# A nanobody against ribosomal silencing factor RsfS

The surface that this nanobody covers on RsfS, a ribosomal silencing factor from Gammaproteobacteria, is built from β-strands, adjoining loops and a helical segment. It offers aliphatic and aromatic side chains for packing, with acidic groups among them.

Target sequence: MQSKTLREFIIDKLDDLKGDAIVAIDVQGKSDITDCMILCTGTSTRHVSALADNLIQESRLAGIRALGTEGQKLSDWVVIDFGEVIVHVMQEESRRVYELEALWSE

Starting nanobody sequence: EVQLVESGGGLVQPGGSLRLSCAASGFTFSKYIMSWVRQAPGKGLEWIGRILPKGITDYNPSLESLVTISRDNSKNTLYLQMNSLRAEDTATYYCARAGGFIGPNGLSGLDYWGQGTTVTVSS

Structure prediction before any mutation:
């Protein structure tokens, strides 16, 4: 499965539930664990949870299985590992604190 | 080969302060998130915190007021400053590199560990 196709699927599902500030970052050559990072902001812990749960369920229905997830209990920052793509769904506060986009910026 | 070597441990009185160091070699230190983890005798691992390449820190909330993590990328060195030490802070302190994925669980993705340095807080 190509990371571009998986990337497009993920962005579409996050957008379906009105995920905010969706950014895809190509990390090939910068990270050994994935090719792409996708960041998305939810407006509340409930919205973050809904975005993450929908993505996991829709990916499963599409025959795409997540390798792992973290953070669903508190839902201020949920990580979904698809291998070729790692998805971060975060509240605005958490996203600003960690500044994950800055880790791989030039 | 990746090596992490902790130092600065020892005996300290309650209320005292201590600074631990971790010397890193065998990888590009400035590109990696680095973590401190401790293990009290007979207990499980407790994540202390981490520091991102550009200096952003993320701490275990229960320890946040007691610790400060810093790094000197020019010296390939990670630091842990501990203040107001208590008997329950007695533990082996480990430096670890985050080479796996990054997420809310600070213990996830730690691929290389030092051998640890022991801190004993006793009157």
């Amino acid at each position: 499965m190509q990371s571009k196709t998986l990337r497009e699927f993920i962005i579409d599902k996050l957008d379906d539930l009105k995920g905010d500030a969706i950014v895809a970052i190509d990390v090939q050559g910068k990270s050994d664990i994935t090719d792409c990072m996708i960041l998305c902001t939810g407006t509340s812990t409930r919205h973050v949870s809904a975005l993450a749960d929908n993505l996991i369920q829709e990916s499963r229905l599409a025959g795409i299985r997540a390798l792992g997830t973290e953070g669903q209990k508190l839902s201020d920052w949920v990580v979904i590992d698809f291998g070729e793509v790692i998805v971060h769904v975060m509240q605005e506060e958490s996203r600003r604190v960690y500044e994950l986009e800055a880790l791989w910026s030039e | 080969e990746v090596q992490l070597v902790e130092s600065g441990g020892g005996l300290v009185q309650p209320g005292g302060s201590l600074r631990l160091s971790c010397a890193a070699s065998g990888f590009t230190f400035s590109k990696y998130i680095m973590s401190w983890v401790r293990q009290a005798p007979g207990k499980g691992l407790e994540w202390i915190g981490r520091i991102l390449p550009k200096g952003i820190t993320d701490y275990n909330p229960s320890l946040e007021s007691l610790v400060t993590i810093s790094r000197d990328n020019s010296k390939n060195t990670l630091y842990l400053q501990m203040n107001s030490l208590r008997a329950e802070d007695t533990a082996t302190y480990y430096c670890a590199r985050a080479g796996g994925f990054i997420g809310p669980n600070g213990l996830s993705g730690l691929d290389y560990w030092g051998q640890g340095t022991t801190v004993t807080v006793s009157s």

Residues are numbered sequentially along each chain, not by an antibody scheme. The starting binder relies mainly on its third complementarity-determining region (CDR3), where Phe101, Ile102 and Pro104 together cover target Ile33, Glu70, Gly71, Trp77, Val79 and Ile86. Binder Asn105 and Ser108 hydrogen-bond to target Glu70, and Asp58 in CDR2 does so to target Tyr98.

All structures and changes in binding described here come from computation, not experiment. Each variant is built on the best design so far, called the reference, and compared with it.

## 1. p.Tyr32Asn and p.Gly100Pro

Tyr32 in CDR1 has no steady contact with the target, and Gly100 in CDR3 only grazes target Ile33. The pairing of p.Tyr32Asn with p.Gly100Pro is worth a look, because it improves predicted binding.

Asn32 also lacks a steady partner, but Pro100 nestles against target Ser31, Ile33, Thr34, Met37 and Trp104 and makes a backbone hydrogen bond to His88. Binder Ile33 gains target Leu103, while binder Phe101 and Asn105 lose their contacts with Glu70, and Pro104 leaves Val79. Proline probably fills empty space and stiffens the loop, although neither mutation is tested alone. Both enter the reference.

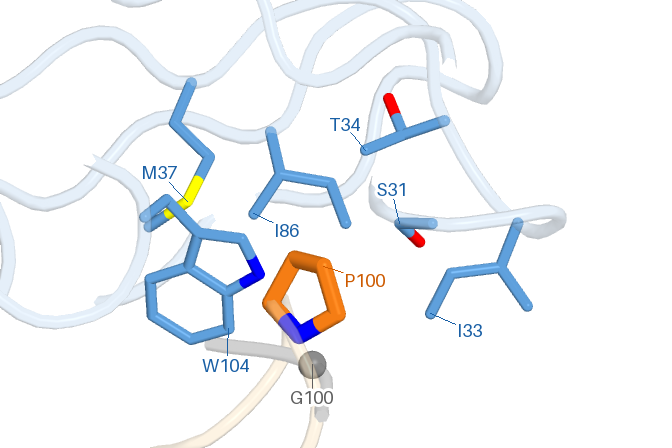
The p.Gly100Pro site, with the old binder laid onto the new pose, the old residue gray, the new one orange, and target Ser31, Ile33, Thr34, Met37, Ile86 and Trp104 blue. Each close-up shows one of several predicted models, with close polar atoms joined by dashes; only those that persist from model to model count as bonds in the text.

## 2. p.Lys54His

Lys54 in CDR2 forms a salt bridge with target Glu99. In the model, p.Lys54His makes binding stronger.

His54 has no lasting contact with the target, so the contacts do not explain the gain. A salt bridge can be worth little once its charges shed water and the lysine is immobilized, which may apply here. His54 is carried forward.

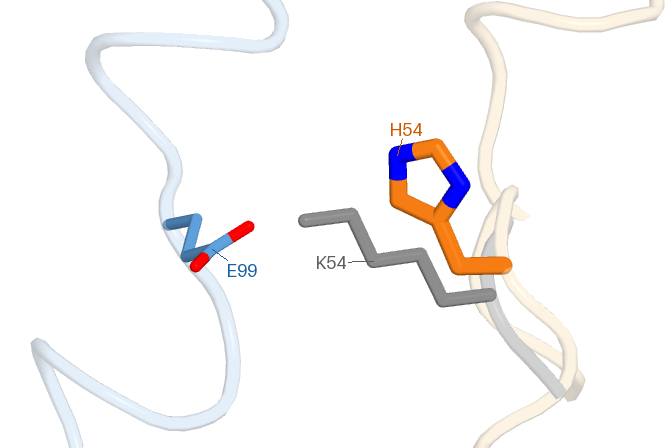
The p.Lys54His site with target Glu99.

## 3. p.Ile102Tyr and p.Gly103Val

In CDR3, Ile102 lies against target Trp77, Tyr98 and Leu100, while Gly103 brushes Trp77 and Val79. Introduced together, p.Ile102Tyr and p.Gly103Val give a predicted affinity that is severely compromised.

The complex cannot be modelled reliably. Added bulk at adjacent positions may crowd the loop, but the blame cannot be assigned to either mutation. Neither is kept.

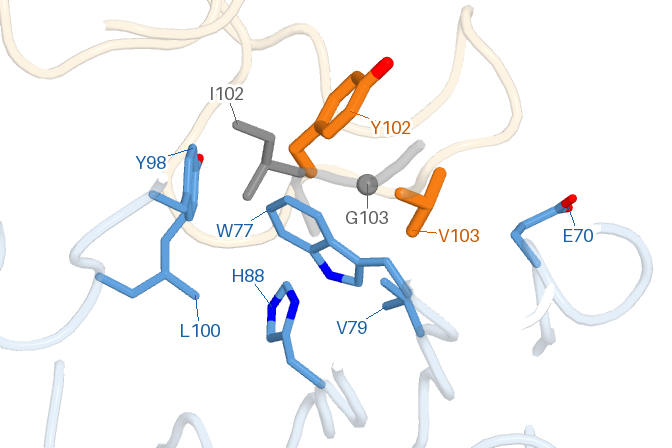
The p.Ile102Tyr and p.Gly103Val sites with target Trp77, Val79, Tyr98 and Leu100.

## 4. p.Tyr112Phe

Tyr112, at the end of CDR3, makes only glancing contact with target Asp32. Relative to the reference, p.Tyr112Phe seems to leave modelled complex formation unaffected.

Phe112 has no steady partner on the target, suggesting that the hydroxyl matters little at this peripheral position. The reference retains tyrosine.

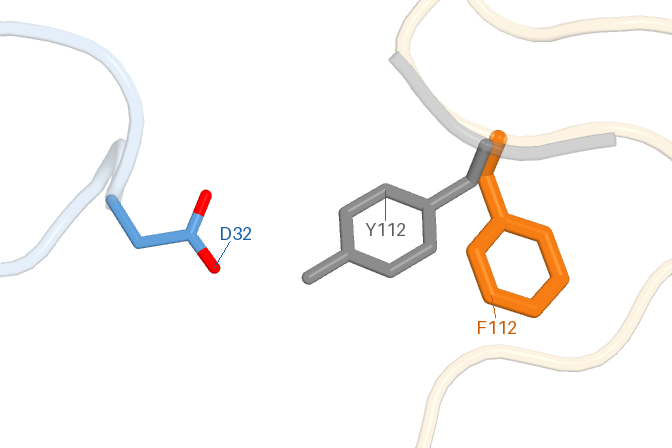
The p.Tyr112Phe site with target Asp32.

## 5. p.Ile102Val

Binder Ile102 spans target Trp77 on a strand and Tyr98 and Leu100 in the helical segment. The predicted effect of p.Ile102Val on binding is strongly negative.

Val102 keeps Trp77 and Leu100 but no longer reaches Tyr98. Binder Ile33 and Pro53 lose target Leu103, which Asn32 now touches, and Pro100 loses target Met37. Removing one methylene group appears to alter how all the CDRs sit. Isoleucine stays.

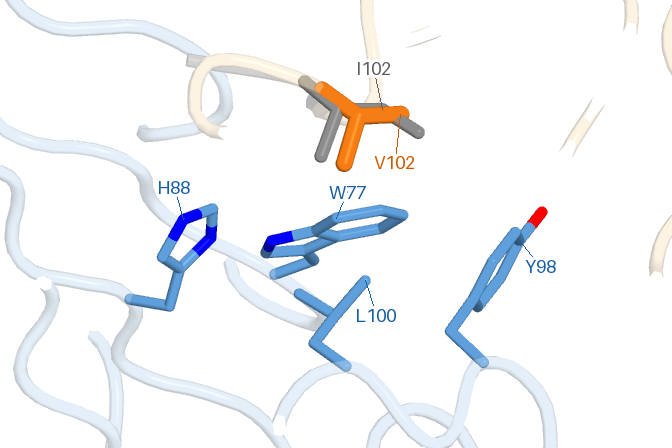
The p.Ile102Val site with target Trp77, His88, Tyr98 and Leu100.

## 6. p.Pro104Tyr

Pro104 in CDR3 rests on target Gly71 and Trp77. The mutation p.Pro104Tyr deserves attention, because it is predicted to impair binding.

Tyr104 meets target Leu74 instead, and binder Pro100 adds contact with target Ile86. These gains presumably cannot replace the compact fit and backbone restraint of proline, which is retained.

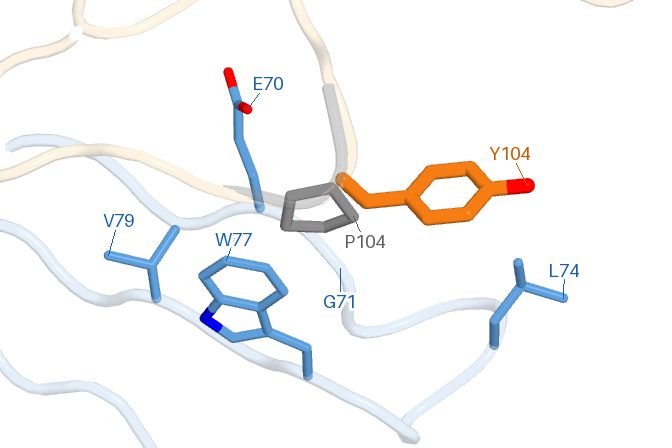
The p.Pro104Tyr site with target Gly71, Leu74 and Trp77.

## 7. p.Lys31His and p.Pro53Val

Lys31 in CDR1 forms a salt bridge with target Glu106, and Pro53 in CDR2 leans on target Leu103. Together, p.Lys31His and p.Pro53Val make computed binding weaker.

Both new residues merely skim Leu103. Binder His54 gains a hydrogen bond to target Glu99, Phe101 trades target Val79 for Ile33, and Pro100 loses target Met37. The cost could come from the lost salt bridge, the looser packing or both. The reference is unchanged.

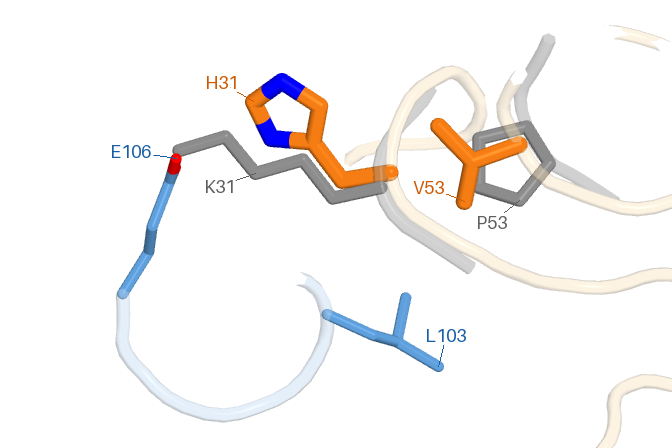
The p.Lys31His and p.Pro53Val sites with target Leu103 and Glu106.

## 8. p.Ile102Phe

Binder Ile102 presents a branched aliphatic side chain to target Trp77, Tyr98 and Leu100. Introduced into the binder, p.Ile102Phe gives an expected affinity that is greatly reduced.

Phe102 touches the same residues, yet binder Pro53 loses target Leu103 and Pro100 loses target Met37. The larger, flat ring may fit only at the expense of packing elsewhere. It is not adopted.

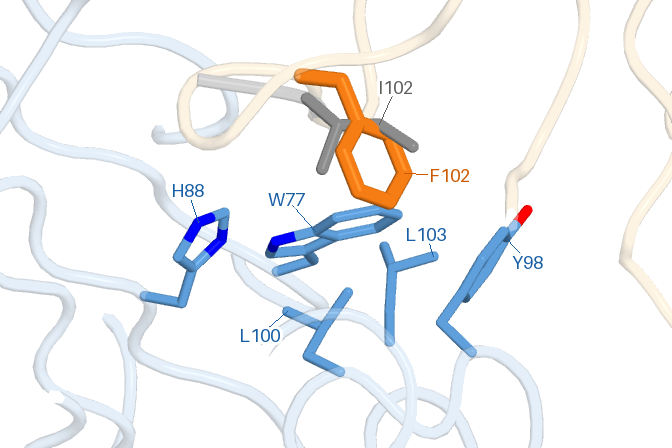
The p.Ile102Phe site with target Trp77, Tyr98, Leu100 and Leu103.

## 9. p.Ile102Thr

Here a smaller, polar residue replaces binder Ile102 amid target Trp77, Tyr98 and Leu100. Relative to the reference, p.Ile102Thr seems to disfavor complex formation in the model.

Thr102 makes only marginal contact with target Trp77, Val79 and His88. Binder Pro53, Pro100 and Phe101 lose target Leu103, Met37 and Val79, respectively. Phe101 gains target Ile33, and Pro104 and Asn105 engage target Glu70. Underfilling the site is the likely cost, and the added contacts may explain why the penalty is milder than with valine. Isoleucine remains.

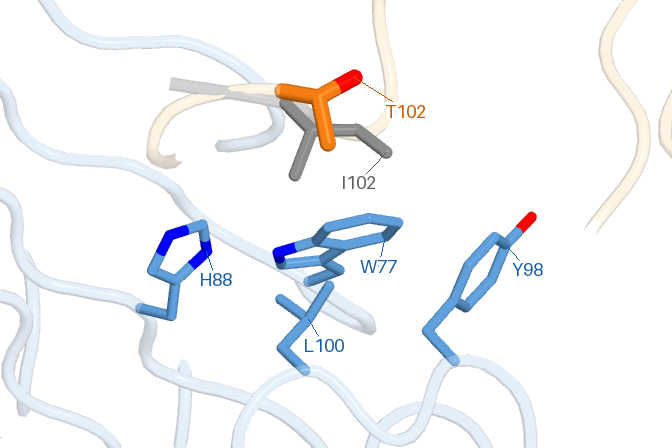
The p.Ile102Thr site with target Trp77, His88, Tyr98 and Leu100.

## 10. p.Ile102Phe and p.Ser108Thr

In CDR3, Ile102 contacts target Trp77, Tyr98 and Leu100, and Ser108 hydrogen-bonds to target Glu70. The computed effect of p.Ile102Phe with p.Ser108Thr on binding is sharply negative.

Thr108 preserves the hydrogen bond and adds packing against Glu70. Phe102 keeps the partners of isoleucine, but binder Pro100 again loses target Met37. Phenylalanine alone incurs a large penalty, so it probably accounts for this one, which threonine fails to offset. Both mutations are set aside.

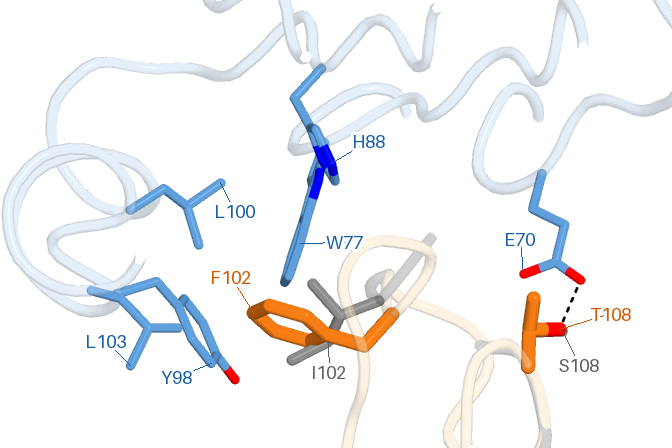
The p.Ile102Phe and p.Ser108Thr sites with target Glu70, Trp77, Tyr98 and Leu100.

## 11. p.Phe101Asp

Phe101 in CDR3 lies across target Val79, Asp81 and Ile86. The mutation p.Phe101Asp merits a look, because it is predicted to improve binding.

Asp101 sits against target Ile33 and Ile86. Target Glu70 regains packing from binder Pro104 and a backbone hydrogen bond from Asn105. A carboxylate is an unlikely match for a hydrophobic patch beside Asp81, so the benefit may come from removing the bulky ring and letting the loop settle. Asp101 joins the reference.

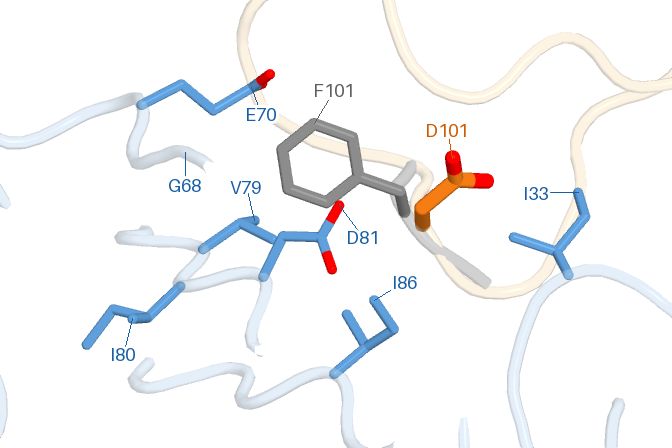
The p.Phe101Asp site with target Ile33, Glu70, Val79, Asp81 and Ile86.

## 12. p.Pro104Met

Binder Pro104 now rests against target Glu70 and Trp77. By prediction, p.Pro104Met makes binding weaker.

Met104 reaches target Leu74, Asp76 and Trp77 and forms a backbone hydrogen bond to Glu70, so the contacts alone do not explain the decline. Exchanging a rigid ring for a flexible chain may make the loop costlier to order. Proline stays.

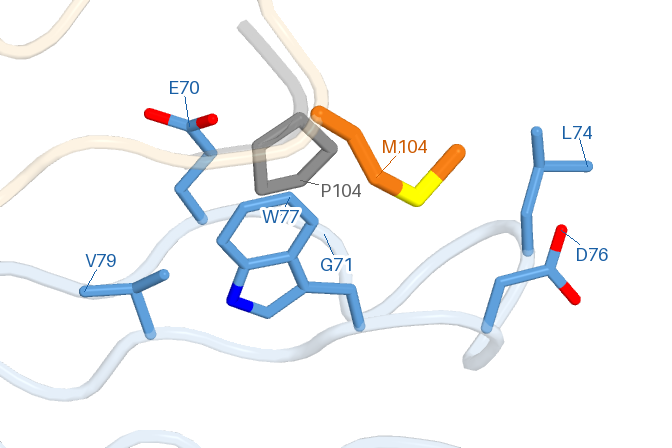
The p.Pro104Met site with target Glu70, Leu74, Asp76 and Trp77.

## 13. p.Ile33Lys

The binder's own Ile33, in CDR1, fits against target Tyr98 and Leu103. Introduced into the binder, p.Ile33Lys gives a modelled affinity that is badly compromised.

No dependable binding geometry emerges. A plausible cause is that lysine brings a charge into a hydrophobic contact, where losing its surrounding water is expensive. The mutation is dropped.

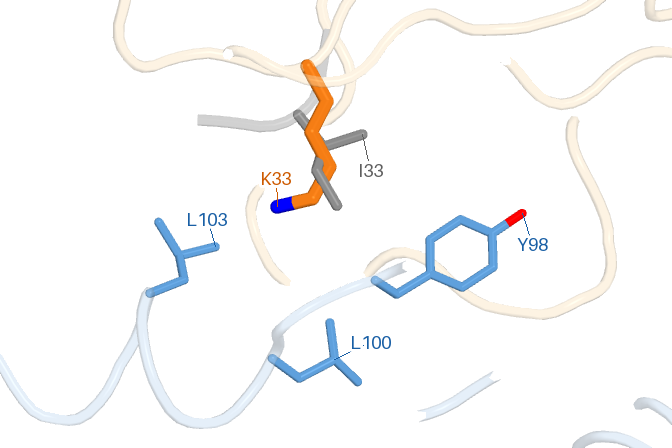
The p.Ile33Lys site with target Tyr98, Leu100 and Leu103.

## 14. p.Ile102Phe

With Asp101 beside it, binder Ile102 touches target Trp77 and Leu100. Relative to this reference, p.Ile102Phe seems to disfavor predicted complex formation.

Phe102 keeps both partners and adds target Tyr98, but binder Asp101 now lies close to target Asp81. The ring may shift the loop enough to bring these like charges together. The penalty is smaller than in variant 8, but isoleucine is again retained.

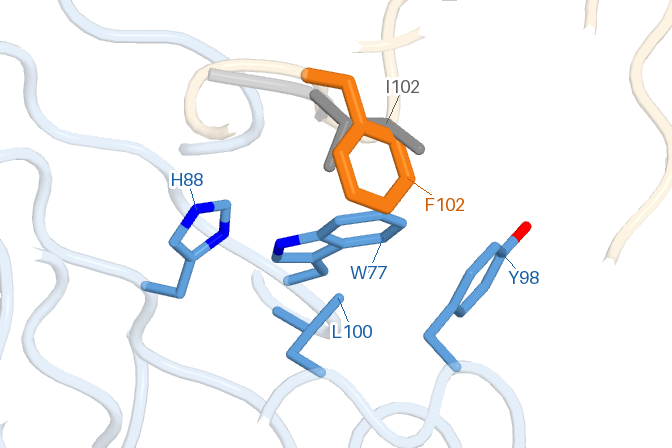
The p.Ile102Phe site with target Trp77, His88, Tyr98 and Leu100.

## 15. p.Asn105Asp

Asn105 in CDR3 makes a backbone hydrogen bond to target Glu70. The expected effect of p.Asn105Asp on binding is neutral.

Asp105 preserves that bond and adds packing against Glu70, while placing negative charges close together. The packing and repulsion may roughly cancel. The reference keeps asparagine.

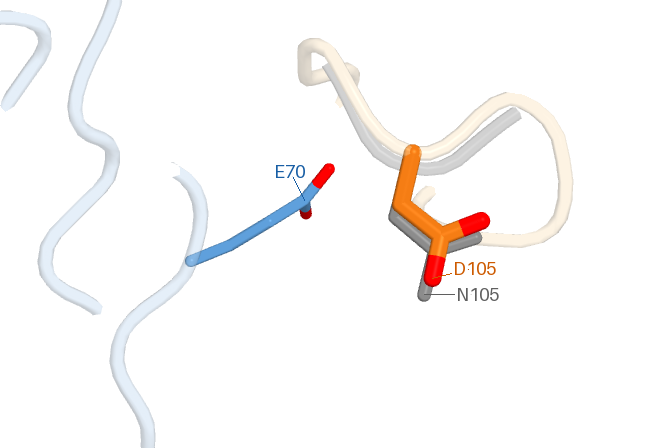
The p.Asn105Asp site with target Glu70.

## 16. p.Ile102Arg

Binder Ile102 occupies the hydrophobic site at target Trp77 and Leu100. The mutation p.Ile102Arg is worth noting, because it drastically impairs computed binding.

The binder cannot be placed on the target with confidence. Arginine is probably too long for this site, and its charge costly to bury. It is not carried forward.

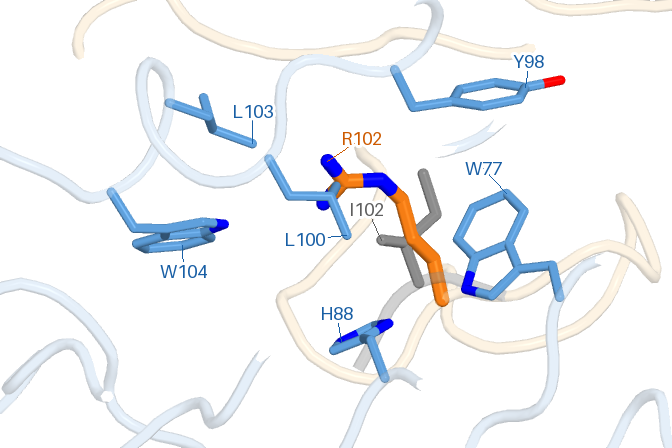
The p.Ile102Arg site with target Trp77, Tyr98, Leu100, Leu103 and Trp104.

## 17. p.Pro104Thr

The ring of binder Pro104 contacts target Glu70 and Trp77. In the model, p.Pro104Thr makes binding weaker.

Thr104 still touches Trp77 and makes a backbone hydrogen bond to Glu70. Since aromatic, flexible and small polar replacements all fall short, the common cause is probably the loss of proline's backbone constraint. The reference stands.

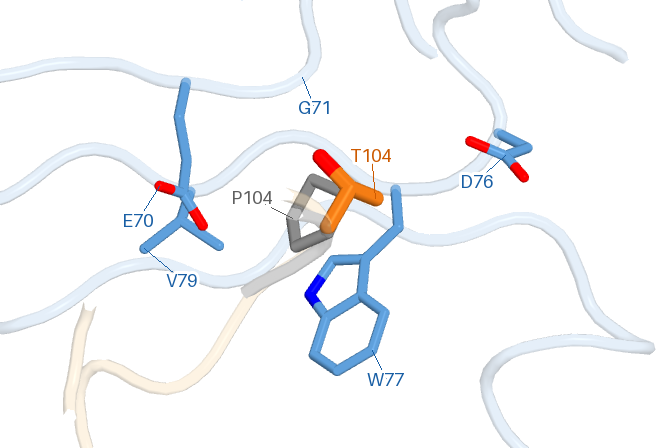
The p.Pro104Thr site with target Glu70, Gly71, Asp76 and Trp77.

## The final design

Variant 11 is the best overall, carrying p.Tyr32Asn, p.Lys54His, p.Gly100Pro and p.Phe101Asp. It is predicted to bind far better than the starting nanobody, and its interface is modelled with confidence.

Final nanobody sequence: EVQLVESGGGLVQPGGSLRLSCAASGFTFSKNIMSWVRQAPGKGLEWIGRILPHGITDYNPSLESLVTISRDNSKNTLYLQMNSLRAEDTATYYCARAGPDIGPNGLSGLDYWGQGTTVTVSS

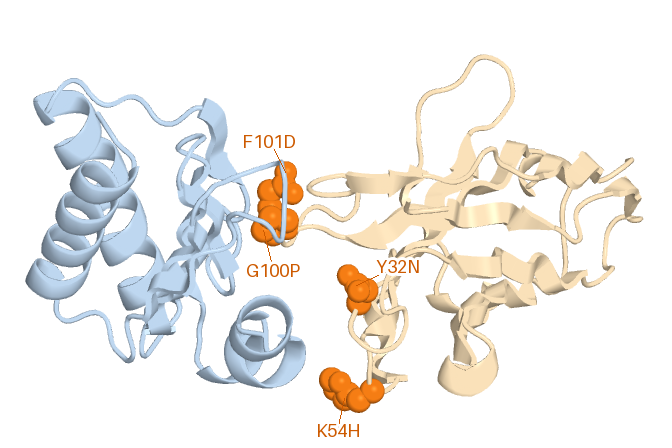
The whole final complex, with the target pale blue, the binder pale orange and the side chains that differ from the start as orange spheres.

## What RsfS asks of a binder

The predictions favor a compact, restrained CDR3. Pro100, though introduced only alongside Asn32, appears to anchor it among target Ser31, Ile33, Thr34, Met37 and Trp104. Position 102 does best with isoleucine against target Trp77 and Leu100, and position 104 with proline against Glu70 and Trp77. At position 101, aspartate is preferred to the bulkier phenylalanine. Binder Asn105 and Ser108 complete this contact with hydrogen bonds to target Glu70.

On the helical segment, the favored design sets hydrophobic binder residues Ile33, Leu52 and Pro53 against the patch formed by target Val97, Tyr98 and Leu103, while binder Arg50 and Asp58 hydrogen-bond to Tyr98. Histidine outperforms lysine at binder position 54 despite the lost salt bridge, and conservative mutations at 105 and 112 are tolerated.

The predictions argue against smaller, aromatic or positively charged residues at binder position 102, against lysine at 33, and against replacing Pro104. On this surface, they reward side-chain fit and, by inference, loop shape more consistently than additional contacts.